Side-chain swaps in a minibinder against a Lolium 3'-5' exonuclease domain-containing protein

The surface this binder covers is mostly β-strand, a spread of hydrophobic side chains bordered by loops and a few charges. It belongs to a 3'-5' exonuclease domain-containing protein from Lolium, and the 68-residue minibinder lays two helices across it. All structures and effects described here are computed predictions, unverified by experiment.

Target sequence, possibly one domain of the protein: MEHLARNPAPLTQVYHLMAEGMSFKVMVALRARRVEKWIKCVKRDYLENAPIKCVGLDCEFTNPREGDQRAAILQLSAVSENLVFQICRADEVPQALKEFLQDGSIRFCGAAIGKDVEKLSPYDIHITSAYDLQ

Starting binder: MSEEKRKKLKKLARRRVKAMKKHMEVLKELEESEESGDERRKRRLERELIEAAVEILKSAKEIVRILQ

The two are predicted to dock like this:
């Protein structure tokens, strides 16, 4: 009991922040199940009813001196929800994430997003609608 | 957490919330522009939406660096 009860939950950290009467959350996730839940919540709360679906996307990368570079961290932001997925250390990359990023109705936006898209491909992730802020 | 980091976090949180409000305002205007058929306004609002989304992302990245 003590072994399992102390360990199983904390591979995810959730930070709640507030400014000017509005709150937002940052979820730092290592496990695919947390990513799946995040996606479901964002779709329900922010994307389903939006006339244009827009999600911020950014990556941090592995050290190129330590091998072929790939995404180390995938960050997604949707209004008040922020996901920080430690993709290179994750238990798995969930199919729901691949489908989310491949959904052509969702615009994934960032600065210099081309390298982010390229370095996600080692995870079999293919982004359909990427928008690079000019 | 140091006092310097706490002050920086408060500033970033205000920046994030400002961008969140802008994002939601632009979405409301886009709903209105869909009804009016004003394509020039729609294109402008789409650019503003992307800009707000990127600002939310930028502030989020800085917040994460402080929290980790």
């Amino acid at each position: 009991m003590e072994h399992l009860a102390r360990n199983p939950a904390p591979l995810t950290q959730v930070y709640h922040l507030m400014a000017e009467g509005m709150s937002f959350k940052v979820m730092v996730a290592l496990r695919a199940r947390r990513v799946e839940k995040w996606i479901k919540c964002v779709k329900r709360d922010y994307l389903e009813n939006a006339p244009i679906k827009c999600v911020g996307l950014d990556c941090e990368f592995t050290n190129p001196r330590e091998g072929d570079q790939r995404a180390a961290i995938l960050q997604l932001s949707a209004v008040s929800e922020n996901l920080v997925f430690q993709i290179c250390r994750a238990d798995e990359v969930p199919q729901a994430l691949k489908e989310f990023l491949q959904d052509g109705s969702i615009r994934f936006c960032g600065a210099a997003i081309g390298k982010d898209v390229e370095k996600l491909s080692p995870y079999d992730i293919h982004i359909t609608s990427a928008y690079d802020l000019q | 957490m140091s006092e310097e980091k706490r002050k920086k976090l408060k500033k970033l949180a205000r920046r994030r919330v400002k961008a969140m409000k802008k994002h939601m305002e632009v979405l409301k205007e886009l709903e209105e522009s869909e009804e009016s058929g004003d394509e020039r306004r729609k294109r402008r609002l789409e650019r503003e939406l992307i800009e707000a989304a990127v600002e939310i992302l930028k502030s989020a990245k800085e917040i994460v660096r402080i929290l980790q």

Each trial alters the running best, initially the starting binder, and its swaps carry forward only if the variant improves on it. Residues are the binder's unless labelled as the target's.

1. L67S replaces a leucine at the end of helix 2 that rests on target Y15. In silico, the swap should sharply lower affinity. Serine still reaches the tyrosine, but nearby V64 loses target V84. Leucine's greasy bulk and shape probably help seat this end of the helix.

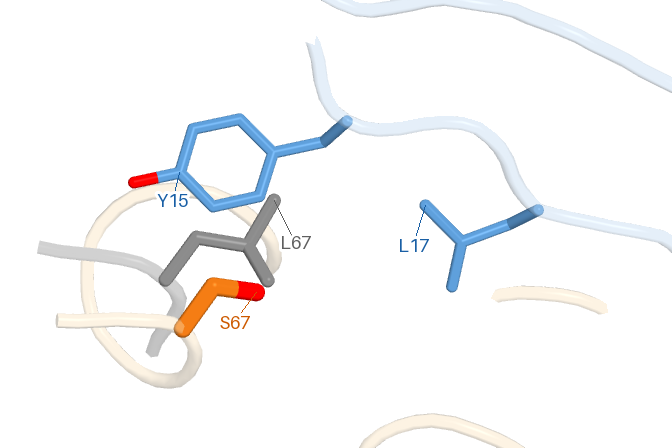
L67S beside target Y15 and L17, with the old side chain gray, the new one orange and target residues blue. Only one of the repeated predictions is pictured each time, with dashes for its possible hydrogen bonds; the text counts only contacts that most of the models share.

2. L9E puts an acid early in helix 1, where leucine touches target L17. When it is modeled, the complex is strongly destabilized. Glutamate meets target L4 instead, and A13 and V17 both lose target F24, suggesting that a charge here unsettles the neighboring hydrophobic packing.

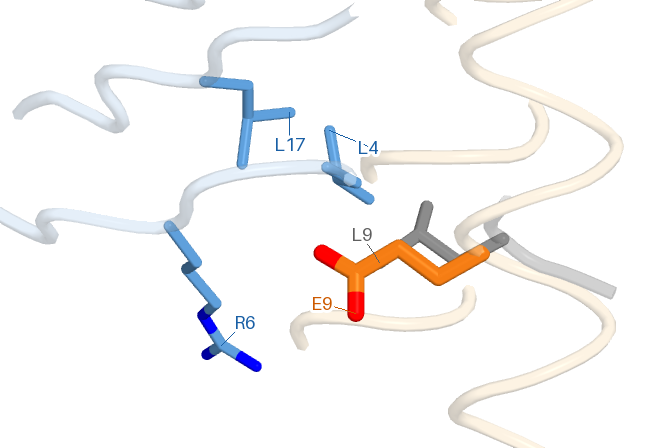
L9E with target L4, R6 and L17.

3. H23L, L57F, K61N and L67N come together. H23 touches target V79, L57 covers target G56, L57 and D58, K61 pairs with target D58, and L67 meets target Y15. This variant is predicted to bind far worse and has no reliable placement. Losing both a salt bridge and the leucine at 67 may contribute.

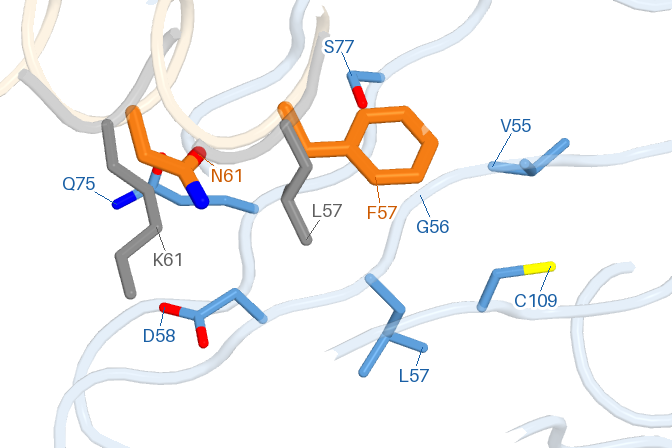
L57F and K61N laid onto the earlier pose, near target G56, L57, D58 and Q75.

4. R14S, V17A, A60L and K61E span both helices. R14 grazes target A19 and E20, V17 sits among target A19, M22 and F24, A60 skims target N82, and K61 pairs with target D58. In silico, affinity should fall. S14 hydrogen-bonds to target E20 and L60 packs against target V26, N82 and V84, but A17 misses target F24 and E61 faces target D58 and E60. Repulsion and lost packing plausibly outweigh the gains.

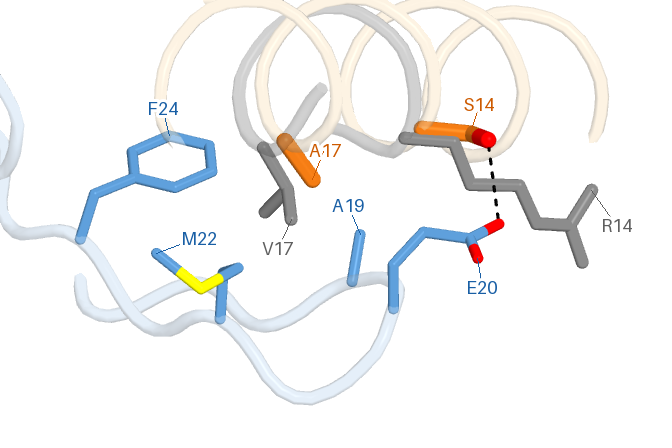
V17A and R14S with target A19, E20, M22 and F24.

5. R14H, V17E, K21R and L67R change three residues around target A19 to F24, including the salt bridge from K21 to target E20, plus the contact with target Y15. The modeled complex is greatly destabilized, and its geometry is uncertain. Charges at the hydrophobic positions 17 and 67 are reasonable suspects.

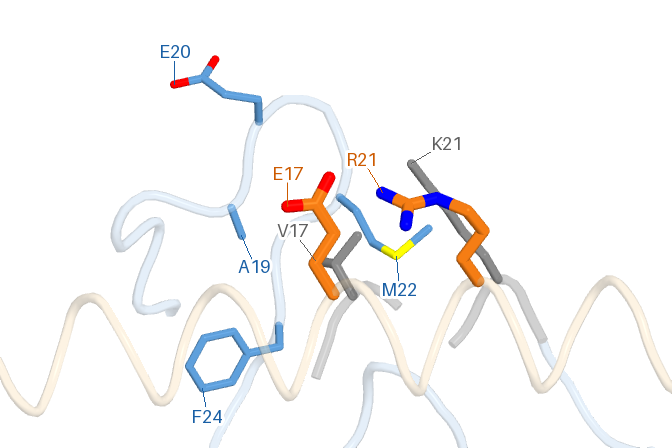
V17E and K21R with target A19, E20, M22 and F24.

6. L67K exchanges the leucine on target Y15 for a long, charged side chain. For this variant, predicted binding is far worse. Lysine still lies against the ring, yet V64 loses target V84, as it does with serine. Merely reaching the tyrosine seems insufficient.

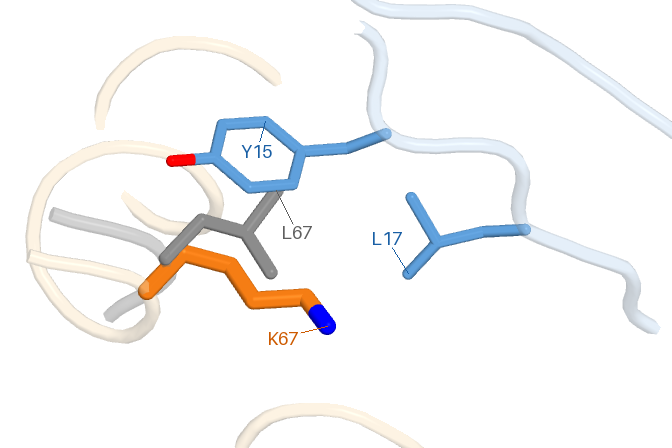
L67K with target Y15 and L17.

7. V17I, K21V, E31V and L57T alter contacts with target A19, E20, M22 and F24 (positions 17 and 21), target P51 (31) and target G56 to D58 (57). In silico, affinity should drop steeply. I17 loses target A19, V21 gives up the salt bridge, and T57 trades target D58 for a backbone hydrogen bond to target Q75. New salt bridges from R14 and K61 apparently cannot compensate.

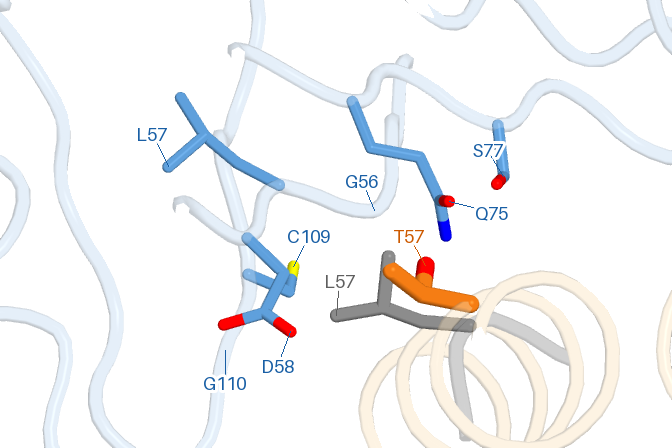
L57T with target G56, L57, D58 and Q75.

8. M24E, E46Q, K61H and L67W replace a methionine on target M22 and V79, the salt-bridge partners of target R107 and D58, and the leucine on target Y15. When they are modeled, the complex is severely destabilized. No dependable arrangement emerges, perhaps because two charge pairs go while an acid enters a greasy patch.

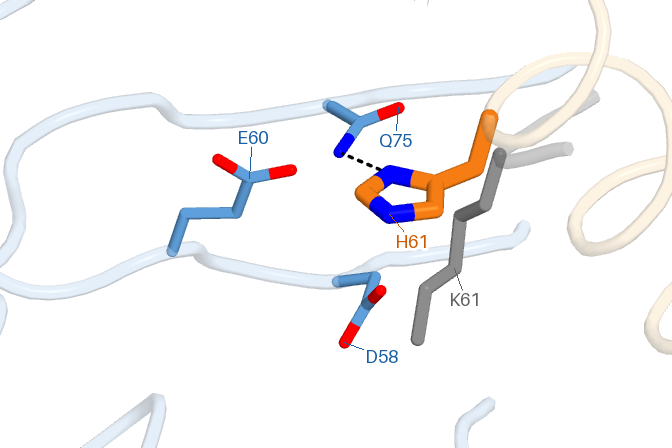
K61H with target D58, E60 and Q75.

9. K21M, M24F, L27F and A53P are combined. K21 and M24 share target M22, L27 touches target P51, and A53 brushes target C54 and S77. The variant is expected to bind far worse and cannot be placed with confidence. Proline may disrupt helix 2, though its effect is not isolated.

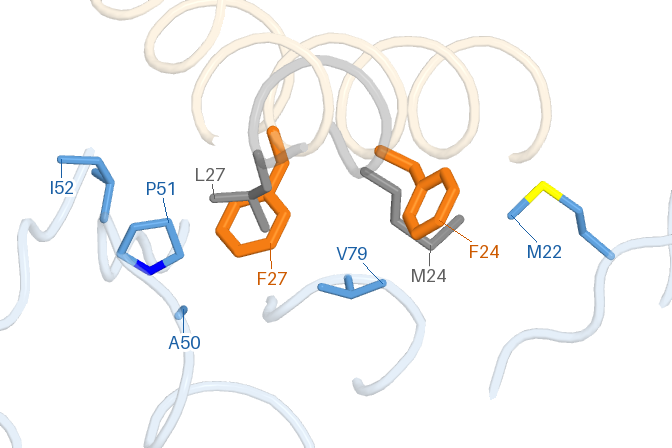
L27F and M24F with target M22, P51, I52 and V79.

10. R16V, M20R, I56Y and L67V come next. R16 and M20 both contact target F24 and V79, I56 grazes target S77 and V79, and L67 meets target Y15. In silico, the set should lower affinity. R20 hydrogen-bonds to target S80 and Y56 reaches target F24, but V16 lacks arginine's bond to the target V79 backbone. The binder also shifts, taking L9 off target L17 and A13 and V17 off target F24, which may explain the loss.

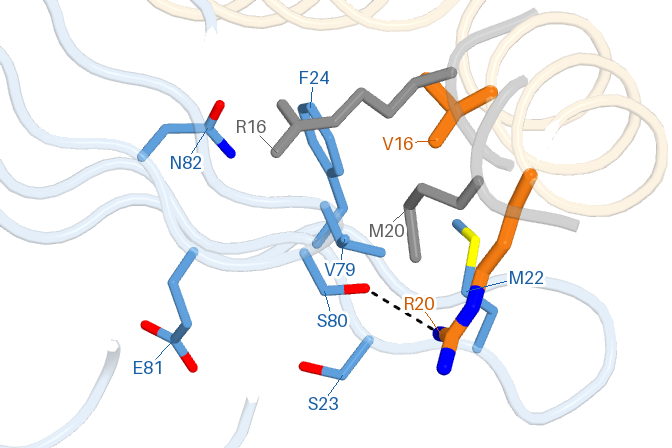
M20R and R16V with target M22, F24, V79 and S80.

11. R16K, M20L, L30E and L67I change residues on target F24 and V79 (16 and 20), target I52 (30) and target Y15 (67). The modeled complex is much less stable, with no trustworthy contacts to read. The acid beside target I52 is the most drastic chemical change, but the conservative swaps could matter too.

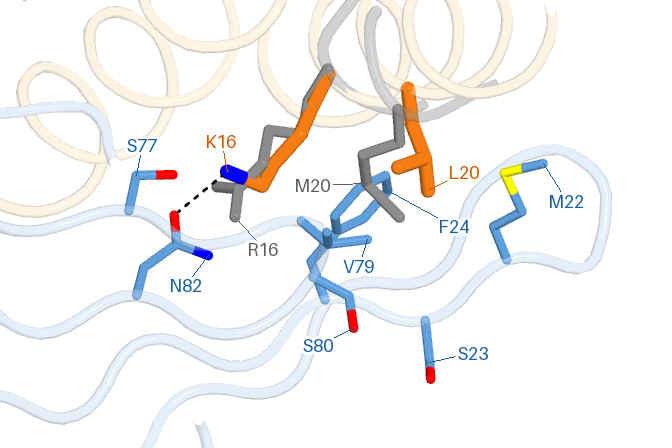
M20L and R16K with target M22, F24, V79 and S80.

12. L9Y, M20I, I56T and L57F alter contacts with target L17 (9), target F24, V79 and S80 (20) and target G56 to D58 (57), plus a glancing one with target S77 (56). Predicted binding is far worse. I20 and F57 keep their partners and add others, and T56 hydrogen-bonds to target S77, while Y9 only skims target L17. That loosening may count, but the contacts do not clearly explain so large a fall.

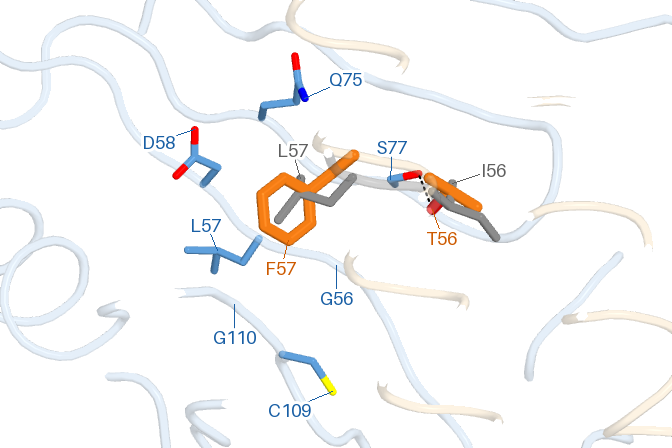
L57F and I56T with target G56, L57, D58, S77 and G110.

13. R14E, M24I, A60Y and I63G change light contacts with target E20 (14) and target N82 (60), and firmer ones with target M22 and V79 (24) and target F24 (63). In silico, affinity should fall sharply, and the binder's position is unresolved. Repulsion at 14, crowding at 60 and a helix-loosening glycine are all possible causes.

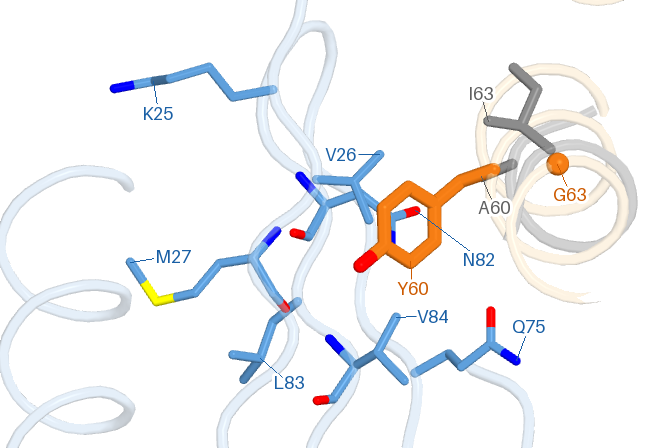
A60Y and I63G laid onto the earlier pose, near target V26, N82 and V84.

14. L27Y puts an aromatic ring where leucine touches target P51. When it is modeled, the complex is destabilized, so the starting binder remains the running best. Tyrosine covers target A50 and P51, but L49 loses target C54, and I50 and V54 lose target C109. The ring may gain its loop contact at the expense of helix 2.

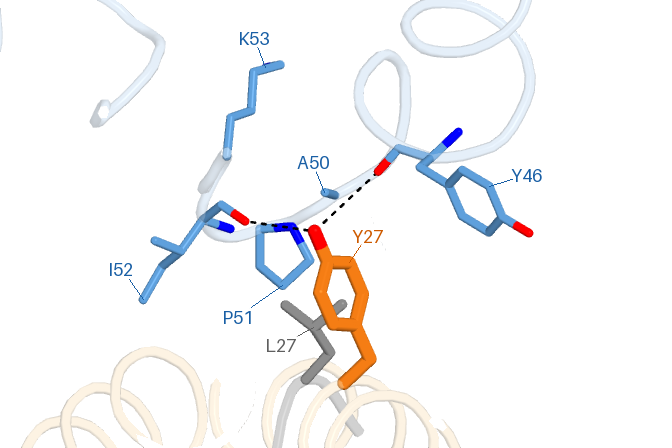
L27Y with target A50, P51 and I52.

15. L27Q replaces the same leucine on target P51 with a flexible amide. This variant is predicted to bind better and becomes the running best. Glutamine hydrogen-bonds to the backbone of target I52, and L30 picks up target P51. A slender polar side chain seems to satisfy the loop backbone without disturbing helix 2.

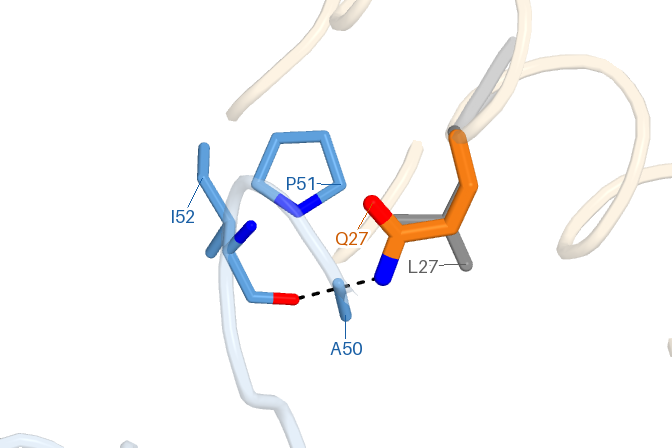
L27Q with target A50, P51 and I52.

16. R16Y, H23F, E31K and E34M are made with Q27 in place. R16 touches target F24 and bonds to the target V79 backbone, H23 meets target V79, and E31 rests on target P51, which E34 only grazes. In silico, the set should raise affinity, and it carries forward. Y16 keeps arginine's contacts and adds a hydrogen bond to target N82, F23 spans target C54 and V79, and M34 settles on target P51 as K31 withdraws. These gains probably outweigh M20 leaving target F24 and M24 leaving target M22, though no single swap can take the credit.

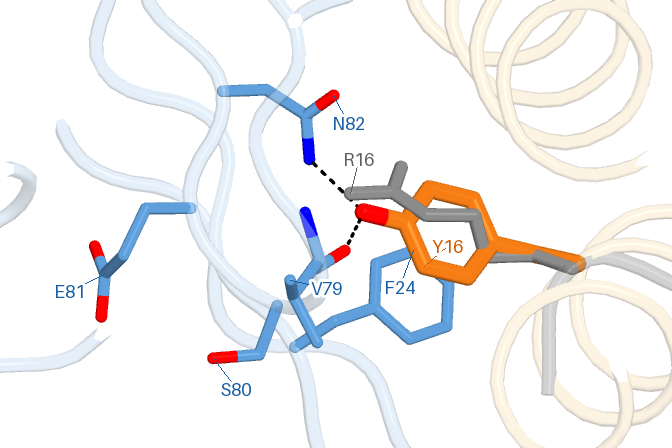
R16Y with target F24, V79 and N82.

The best design overall comes from trial 16 and carries R16Y, H23F, L27Q, E31K and E34M: MSEEKRKKLKKLARRYVKAMKKFMEVQKELKESMESGDERRKRRLERELIEAAVEILKSAKEIVRILQ

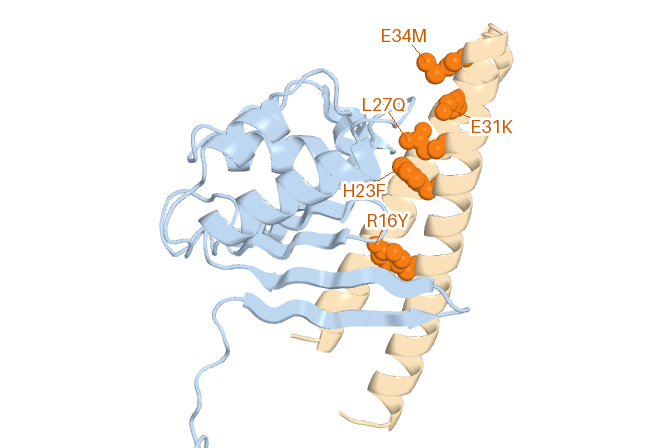
The final complex, with the target pale blue, the binder pale orange and side chains that differ from the start as orange spheres.

The predictions favor a binder anchored by leucines at 9 and 67, on target L17 and Y15. Between them, the best model keeps nonpolar residues at 13, 17, 20, 24 and 63 over the patch formed by target M22, F24 and V79, and at 50, 54 and 57 along the strands bearing target C109 and G56. K21, E46 and K61 complement target E20, R107 and the D58/E60 pair, respectively, though none is tested alone.

At the target P51 and I52 loop, the predictions prefer glutamine at 27, bonding to the backbone. As a group, they also favor aromatics at 16 and 23 with lysine at 31 and methionine at 34. They disfavor polar or charged replacements for the leucine anchors and tyrosine at 27. Less certainly, they argue against acids at 17, 24, 30 or 61 and proline or glycine within helix 2.